The site on AF_1994, an uncharacterized protein from Archaeoglobus fulgidus, posed a mixed chemical problem: aromatic side chains lay among carboxylates and polar loops, so a binder had to cover nonpolar surface while accommodating the charges beside it. Variants of a nanobody were compared at this site. All structures and binding effects described here were computed and, however reasonable, remain unmeasured predictions.

Target sequence: SVTVGHTTVYYTNVPDAKAEVLAGYLQEEFGFTSDTDILLSMSGNEYEVRIPSSYSSPSEVEESFKVYFALLASRVSEEVFFGSPVKLVLVTHQNDELFAVKNQYSFEKAGRVFVYFKGVDREQAFNLANYLESLVGENYDWDVIFEQSEGVYHVVPFVGINDASELTPEMENSYQSMATELEDVLGGDVVVHLVNFEGYEVAAFEG

Starting nanobody: QVQLVESGGGLVQPGGSLRLSCAASGRTFYYWSMNWVRQPPGKGLEWVSGISSDGGSTTYADSVEGRFTIIRDNDKKMVYLQMTSLKTEDTAVYYCARTWNAKTYFYEGQGTQVTVSS

Here is the predicted structure of the unmutated complex.
Amino acid sequence: SVTVGHTTVYYTNVPDAKAEVLAGYLQEEFGFTSDTDILLSMSGNEYEVRIPSSYSSPSEVEESFKVYFALLASRVSEEVFFGSPVKLVLVTHQNDELFAVKNQYSFEKAGRVFVYFKGVDREQAFNLANYLESLVGENYDWDVIFEQSEGVYHVVPFVGINDASELTPEMENSYQSMATELEDVLGGDVVVHLVNFEGYEVAAFEG
Amino acid sequence: QVQLVESGGGLVQPGGSLRLSCAASGRTFYYWSMNWVRQPPGKGLEWVSGISSDGGSTTYADSVEGRFTIIRDNDKKMVYLQMTSLKTEDTAVYYCARTWNAKTYFYEGQGTQVTVSS
Repeated sequence: SVTVGHTTVYYTNVPDAKAEVLAGYLQEEFGFTSDTDILLSMSGNEYEVRIPSSYSSPSEVEESFKVYFALLASRVSEEVFFGSPVKLVLVTHQNDELFAVKNQYSFEKAGRVFVYFKGVDREQAFNLANYLESLVGENYDWDVIFEQSEGVYHVVPFVGINDASELTPEMENSYQSMATELEDVLGGDVVVHLVNFEGYEVAAFEG
Repeated sequence: QVQLVESGGGLVQPGGSLRLSCAASGRTFYYWSMNWVRQPPGKGLEWVSGISSDGGSTTYADSVEGRFTIIRDNDKKMVYLQMTSLKTEDTAVYYCARTWNAKTYFYEGQGTQVTVSS
């Protein structure tokens, strides 16, 4: 095993250095203050990371946490395992599975703007991340999904409103301007989809 | 990484009121339920109240239900605990935490002392 802070990784079929990087990454991400045992294994080309929680049943796991956990799987894949397939499993203290996700996106960032992308070039993901950071500044936390479907770029920022009734005219104008400007940045048709932290779309803006 | 900073504690008489604040940083705040937990003098941690990530669901320990209200403001990354009808047994250090089982989160902040005394 390997320990960083309160995070201990027990591992099989994985190099020591990878287990240590994972331990550090999860210690930083979760900020564990009590000793926490992570199980790491590799089967075929997929890493499995089992993360214990205080939840006792699947119904206790909030939808917003599932969204977060899915995004985390993509970050762990990219930042710890260089893009290798990753399965994250949330477990009870008895190691019973509560919820599992696999990484679905590649990952880029600019400052604290995090872009999770699929079906687009990494250079375009960099361009999107830099554009968004230029709008909000380097200290703004922003998770954004970025993918292409049928010749259209879909930019999906997570936002702090729950439904369309919370949109102000200022917000509508800002996101419409963003959608229009992104067509130049990305070189194609763009739709910006605002989603809440449970993953539900609350508005869309065509460039 | 989330950093949590509690404030708003103080000395108050029984029957009084206080409002505690928790300032959060980091992106994980938006995705997690938030909680208040407390540590009375010489005792272990005790869960007080929780609020879902979108603020739509709140829960309370039996000992505080009807007297305390948990509120969150996701735009400002803030969680509040409005306390009324305070009793001497409410005396404790109060912590903001990301789970109702505070083992993971209650060491991130210093907490804020509430003292209810005549």

Residues are numbered sequentially along each chain, not by an antibody convention.

The first step put serine in place of both Lys103 and Phe106 in the binder's third variable loop. The lysine's backbone had hydrogen-bonded to target Ser34, and the phenylalanine had grazed target Thr33. The predicted effect was neutral, and the starting design was retained. Ser106 now bonded to target Ser34 while Ser103 made only marginal contact, so one bond may have offset the other.

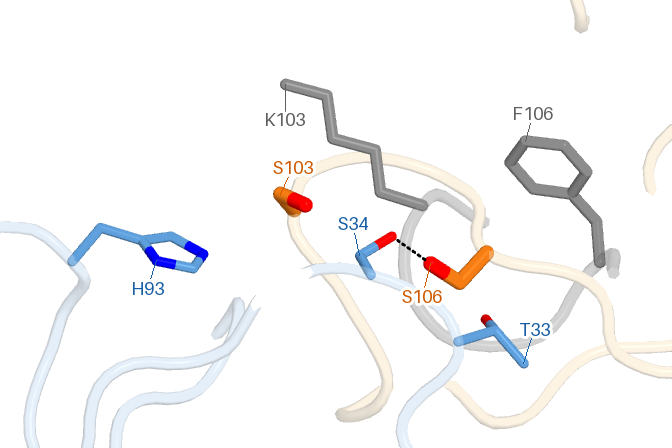
Serine in place of Lys103 and Phe106 near target Thr33, Ser34 and His93, with the old binder overlaid on the new pose (old side chains gray, new ones orange, target residues blue). Here and below, any dashes link polar atoms that lie close in one sampled model; the text counts only contacts that most of the models share.

Next came tryptophan in place of binder Arg27, which had formed salt bridges with target Asp141 and Asp143, lain against Phe114 and bonded to the backbone of Arg112. The result was a large predicted loss, and arginine stayed. The variant could not be placed reliably, but a bulky, uncharged ring was presumably a poor partner for the aspartates.

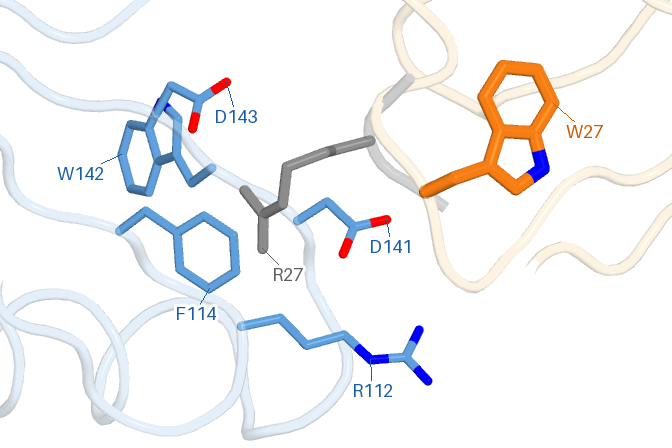
Tryptophan in place of Arg27, with target Arg112, Phe114, Asp141 and Asp143.

The third step introduced serine in place of binder Asn101 and Thr104, which had rested against target Ser54 and Phe32, respectively. The pair was predicted to be tolerated, without benefit, and was not kept. Ser101 met target Tyr55 and Ser104 bonded to target Ser54, perhaps balancing contacts lost by binder Tyr31.

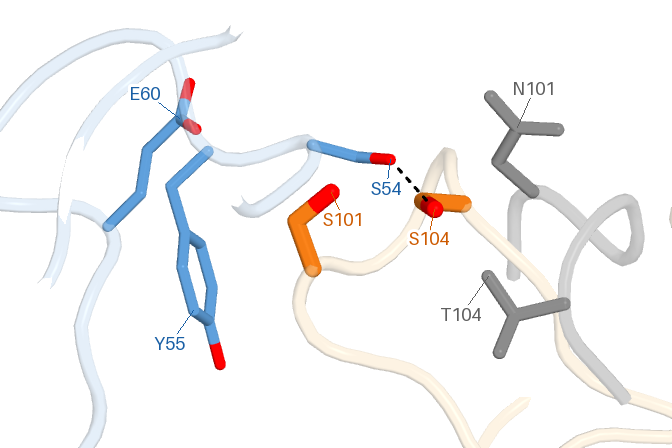
Serine in place of Asn101 and Thr104, old binder overlaid, with target Ser54, Tyr55 and Glu60.

Serine in place of binder Asp54 was then combined with glycine in place of Asn101. The aspartate had sat near target Glu198, and the asparagine against target Ser54. A predicted gain made this the best design so far. Both new residues touched the target only lightly, while binder Thr104 gained a bond to target Ser54 and binder Phe106 reached target Phe32. Relief of charge repulsion was a likely reason, although neither change was tested alone.

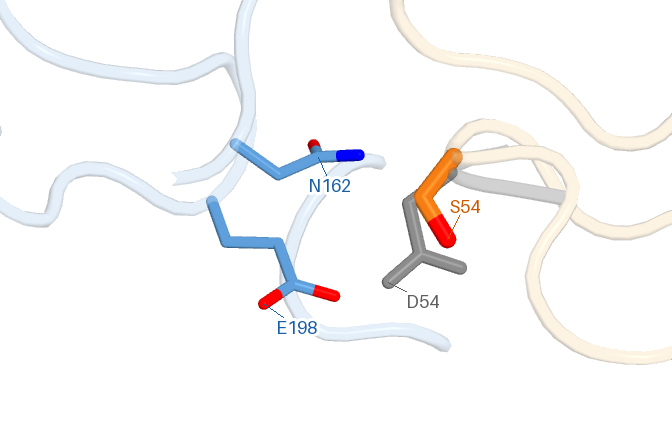
Serine in place of Asp54, with target Asn162 and Glu198.

On that background, asparagine was tried in place of binder Ala102, which had only brushed target Ser54 and Tyr55. Affinity was expected to stay about the same, and alanine remained. Asn102 hydrogen-bonded to target Glu60, but binder Trp32 lost contact with target Tyr68, possibly cancelling any benefit.

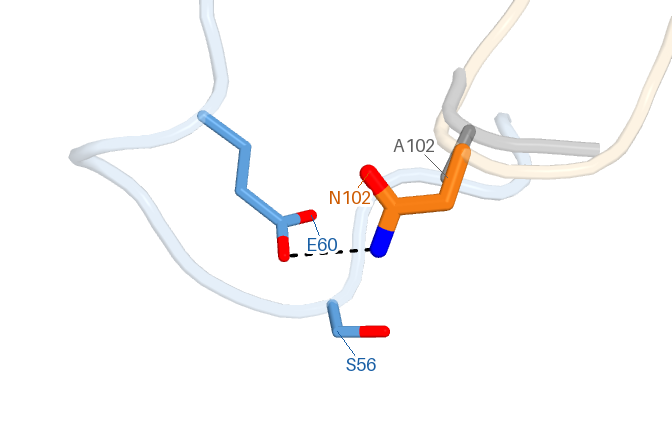
Asparagine in place of Ala102, with target Ser56 and Glu60.

The sixth step put leucine in place of the same lightly engaged Ala102. This change was expected to reduce affinity and was dropped. Leu102 lay against target Ser54, and binder Lys77 lost its salt bridge to target Asp141. A larger nonpolar group may have suited this polar loop poorly and shifted the binder.

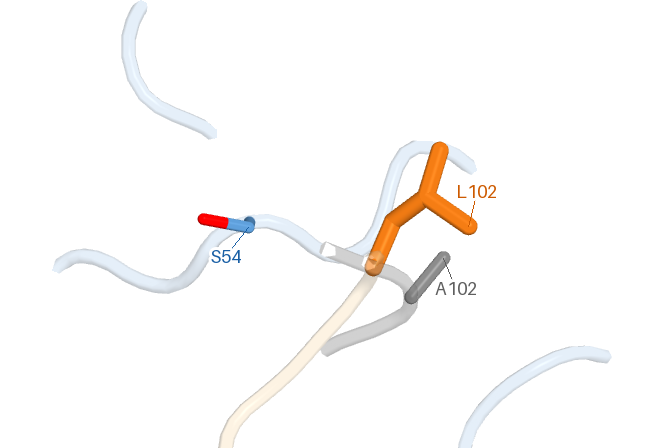
Leucine in place of Ala102, with target Ser54.

Serine was also tried in place of Ala102, at the edge of the same target loop. The predicted effect was positive, and the change was carried forward. Ser102 made a backbone-to-backbone hydrogen bond with target Ser54 and also bonded to target Glu60 and to the backbone and side chain of Ser56. Its small hydroxyl group probably fitted a polar network that the longer asparagine engaged only partly.

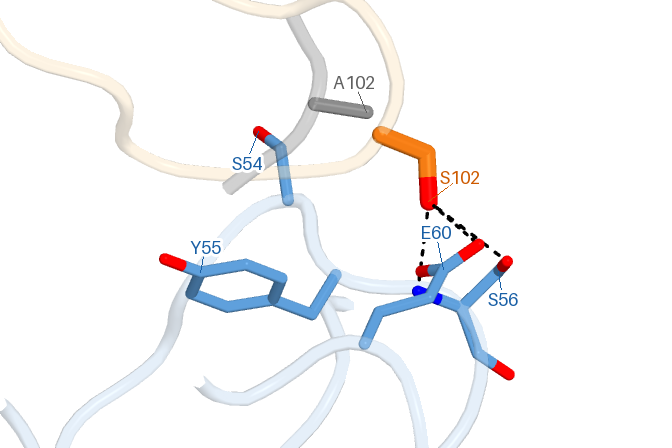
Serine in place of Ala102, with target Ser54, Tyr55, Ser56 and Glu60.

The eighth step paired phenylalanine in place of binder Ser33 with leucine in place of Gly101. The serine's backbone had bonded to target Glu62, and the glycine had skimmed target Ser54 and Tyr55. Predicted to be severely damaging, the pair was discarded. No dependable model of the complex emerged; crowding by either larger side chain was a possible cause.

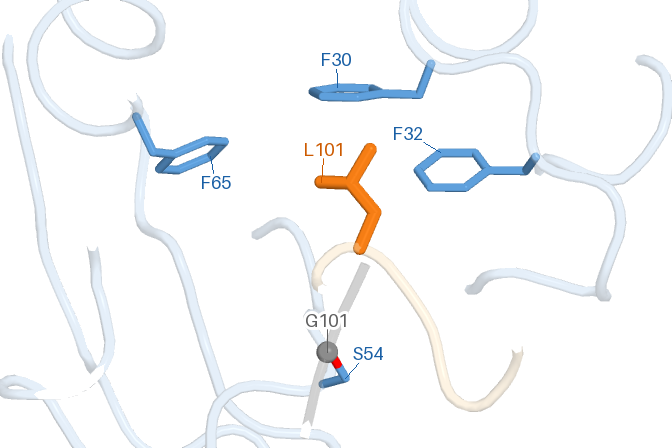
Leucine in place of Gly101, old binder overlaid, with target Phe30, Phe32, Ser54 and Phe65.

Phenylalanine in place of Ser33, beside target Glu62, was next combined with tyrosine in place of Arg27, the binder's partner for target Asp141 and Asp143. The predicted effect was strongly negative, and neither change was kept. The binding geometry was uncertain. Each position had figured in an earlier large predicted loss, so lost charge, added bulk or both could have been responsible.

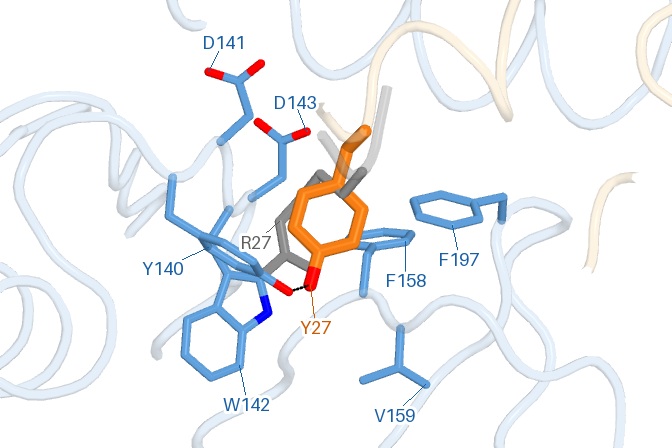
Tyrosine in place of Arg27, old binder overlaid, with target residues including Tyr140, Asp141, Trp142 and Asp143.

The tenth step put glutamine in place of binder Thr28, which had leaned on target Tyr68, and histidine in place of Ser33, whose backbone bonded to target Glu62. A slight predicted gain made this the best design so far. Gln28 kept the Tyr68 contact and bonded to the side chain and backbone of target Glu29, while His33 rested against Glu62. Binder Tyr30 and Tyr31 gained contacts with target Asp141 and Leu71, respectively, but binder Ser53 lost its bonds to Glu62. This exchange may explain the small margin, which could not be assigned to either change.

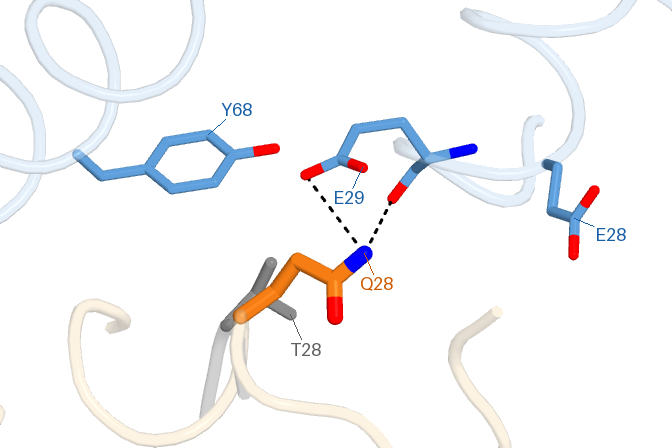
Glutamine in place of Thr28, with target Glu28, Glu29 and Tyr68.

Glutamine then went in place of binder Phe106, whose ring had covered target Gly31, Phe32 and Thr33. The change was predicted to be advantageous and was adopted. Gln106 hydrogen-bonded to the backbone of target Phe30 and Gly31, suggesting that an amide able to reach these groups suited the surface better than a ring.

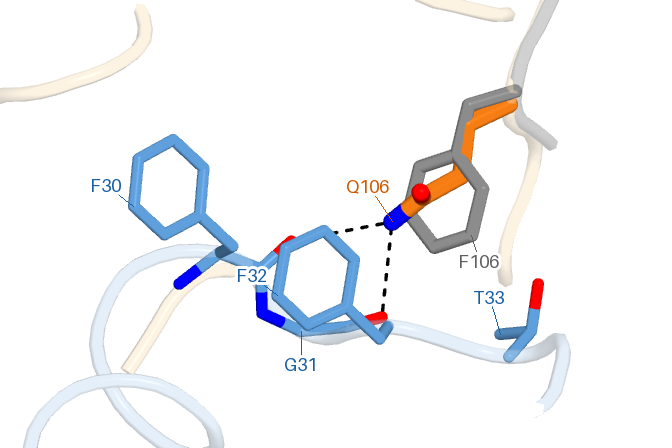
Glutamine in place of Phe106, with target Phe30, Gly31, Phe32 and Thr33.

The twelfth step introduced leucine in place of binder Tyr30 and valine in place of binder Ser54. The tyrosine had contacted target Asp141 and Phe197, and the serine target Asn162. Predicted affinity was essentially unchanged, so the pair was set aside. Val54 touched a broader patch, including target Ile161 and Phe197, whereas Leu30 kept Phe197 but lost the bond to the Asp141 backbone. The two effects may have cancelled.

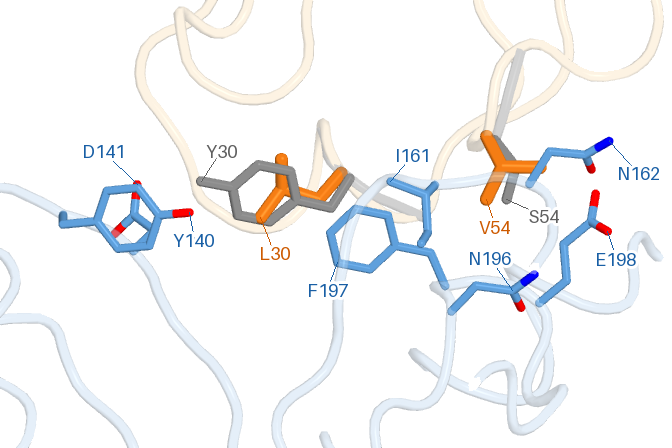
Leucine in place of Tyr30 and valine in place of Ser54, with target residues including Asp141, Ile161, Asn162 and Phe197.

Another step combined asparagine in place of binder His33, which lay against target Glu62, with histidine in place of Tyr107, which scarcely reached target Thr33. Neither a gain nor a loss was predicted, and the best design so far stood. Asn33 added a hydrogen bond to Glu62, perhaps offset by the one binder Tyr30 lost to target Asp141. His107 remained peripheral.

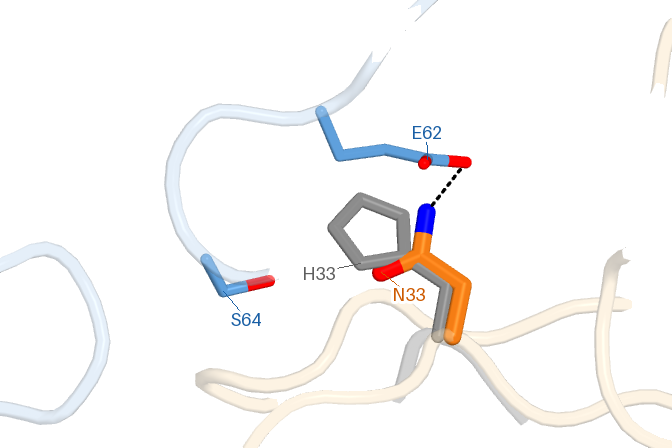
Asparagine in place of His33, with target Glu62 and Ser64.

Asparagine was tried in place of binder Gln28, which had engaged target Glu29 and Tyr68. A slight predicted loss followed, and glutamine was retained. Asn28 preserved the hydrogen bonds but no longer nestled against Glu29, and binder Trp100 lost its backbone bond to target Ser54. The shorter side chain may have required a small shift of the binder.

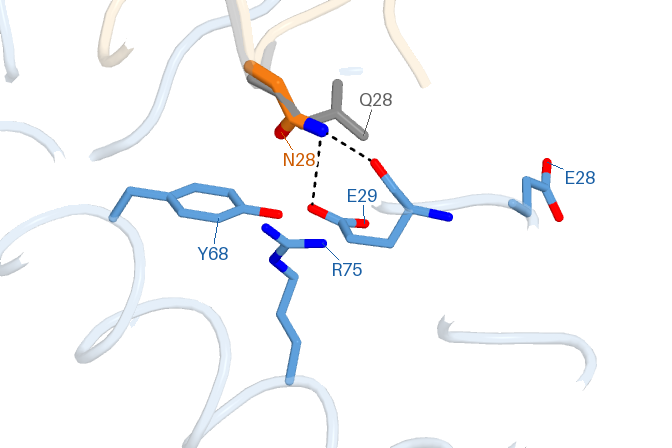
Asparagine in place of Gln28, with target Glu28, Glu29, Tyr68 and Arg75.

The best design overall carried Gln28, His33, Ser54, Gly101, Ser102 and Gln106. Together these changes were expected to enhance affinity greatly over the start, and the interface was modelled with confidence.

Final nanobody: QVQLVESGGGLVQPGGSLRLSCAASGRQFYYWHMNWVRQPPGKGLEWVSGISSSGGSTTYADSVEGRFTIIRDNDKKMVYLQMTSLKTEDTAVYYCARTWGSKTYQYEGQGTQVTVSS

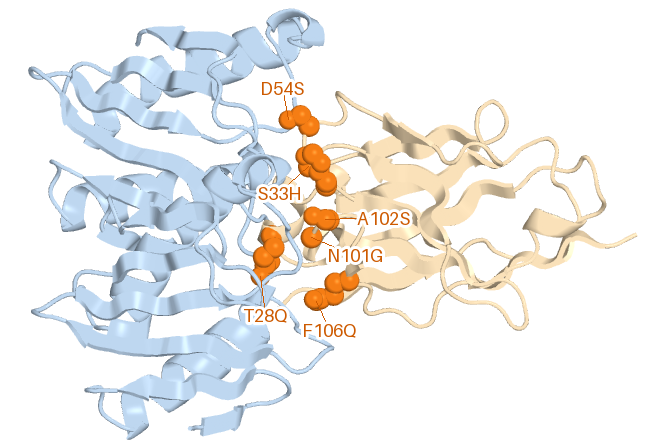
The final complex, with the target pale blue, the binder pale orange and side chains that differ from the start as orange spheres.

The predictions favored a binder with arginine at position 27 facing target Asp141 and Asp143, supported by Lys77. Binder Tyr31 covered target Val67, Tyr68, Leu71 and Phe197, and binder Trp100 covered target Phe30, Phe32 and Phe65, although neither aromatic residue was varied. Around them, the preference was for polar side chains of suitable reach: serine at 102 for target Ser56 and Glu60, glutamine at 106 for the target backbone and, narrowly, glutamine over asparagine at 28. Paired changes also suggested an uncharged residue at 54, near target Glu198, and histidine or asparagine at 33. The predictions disfavored an aromatic ring at 27 and leucine at 102, while phenylalanine at 33 and leucine at 101 were suspect but never tested alone.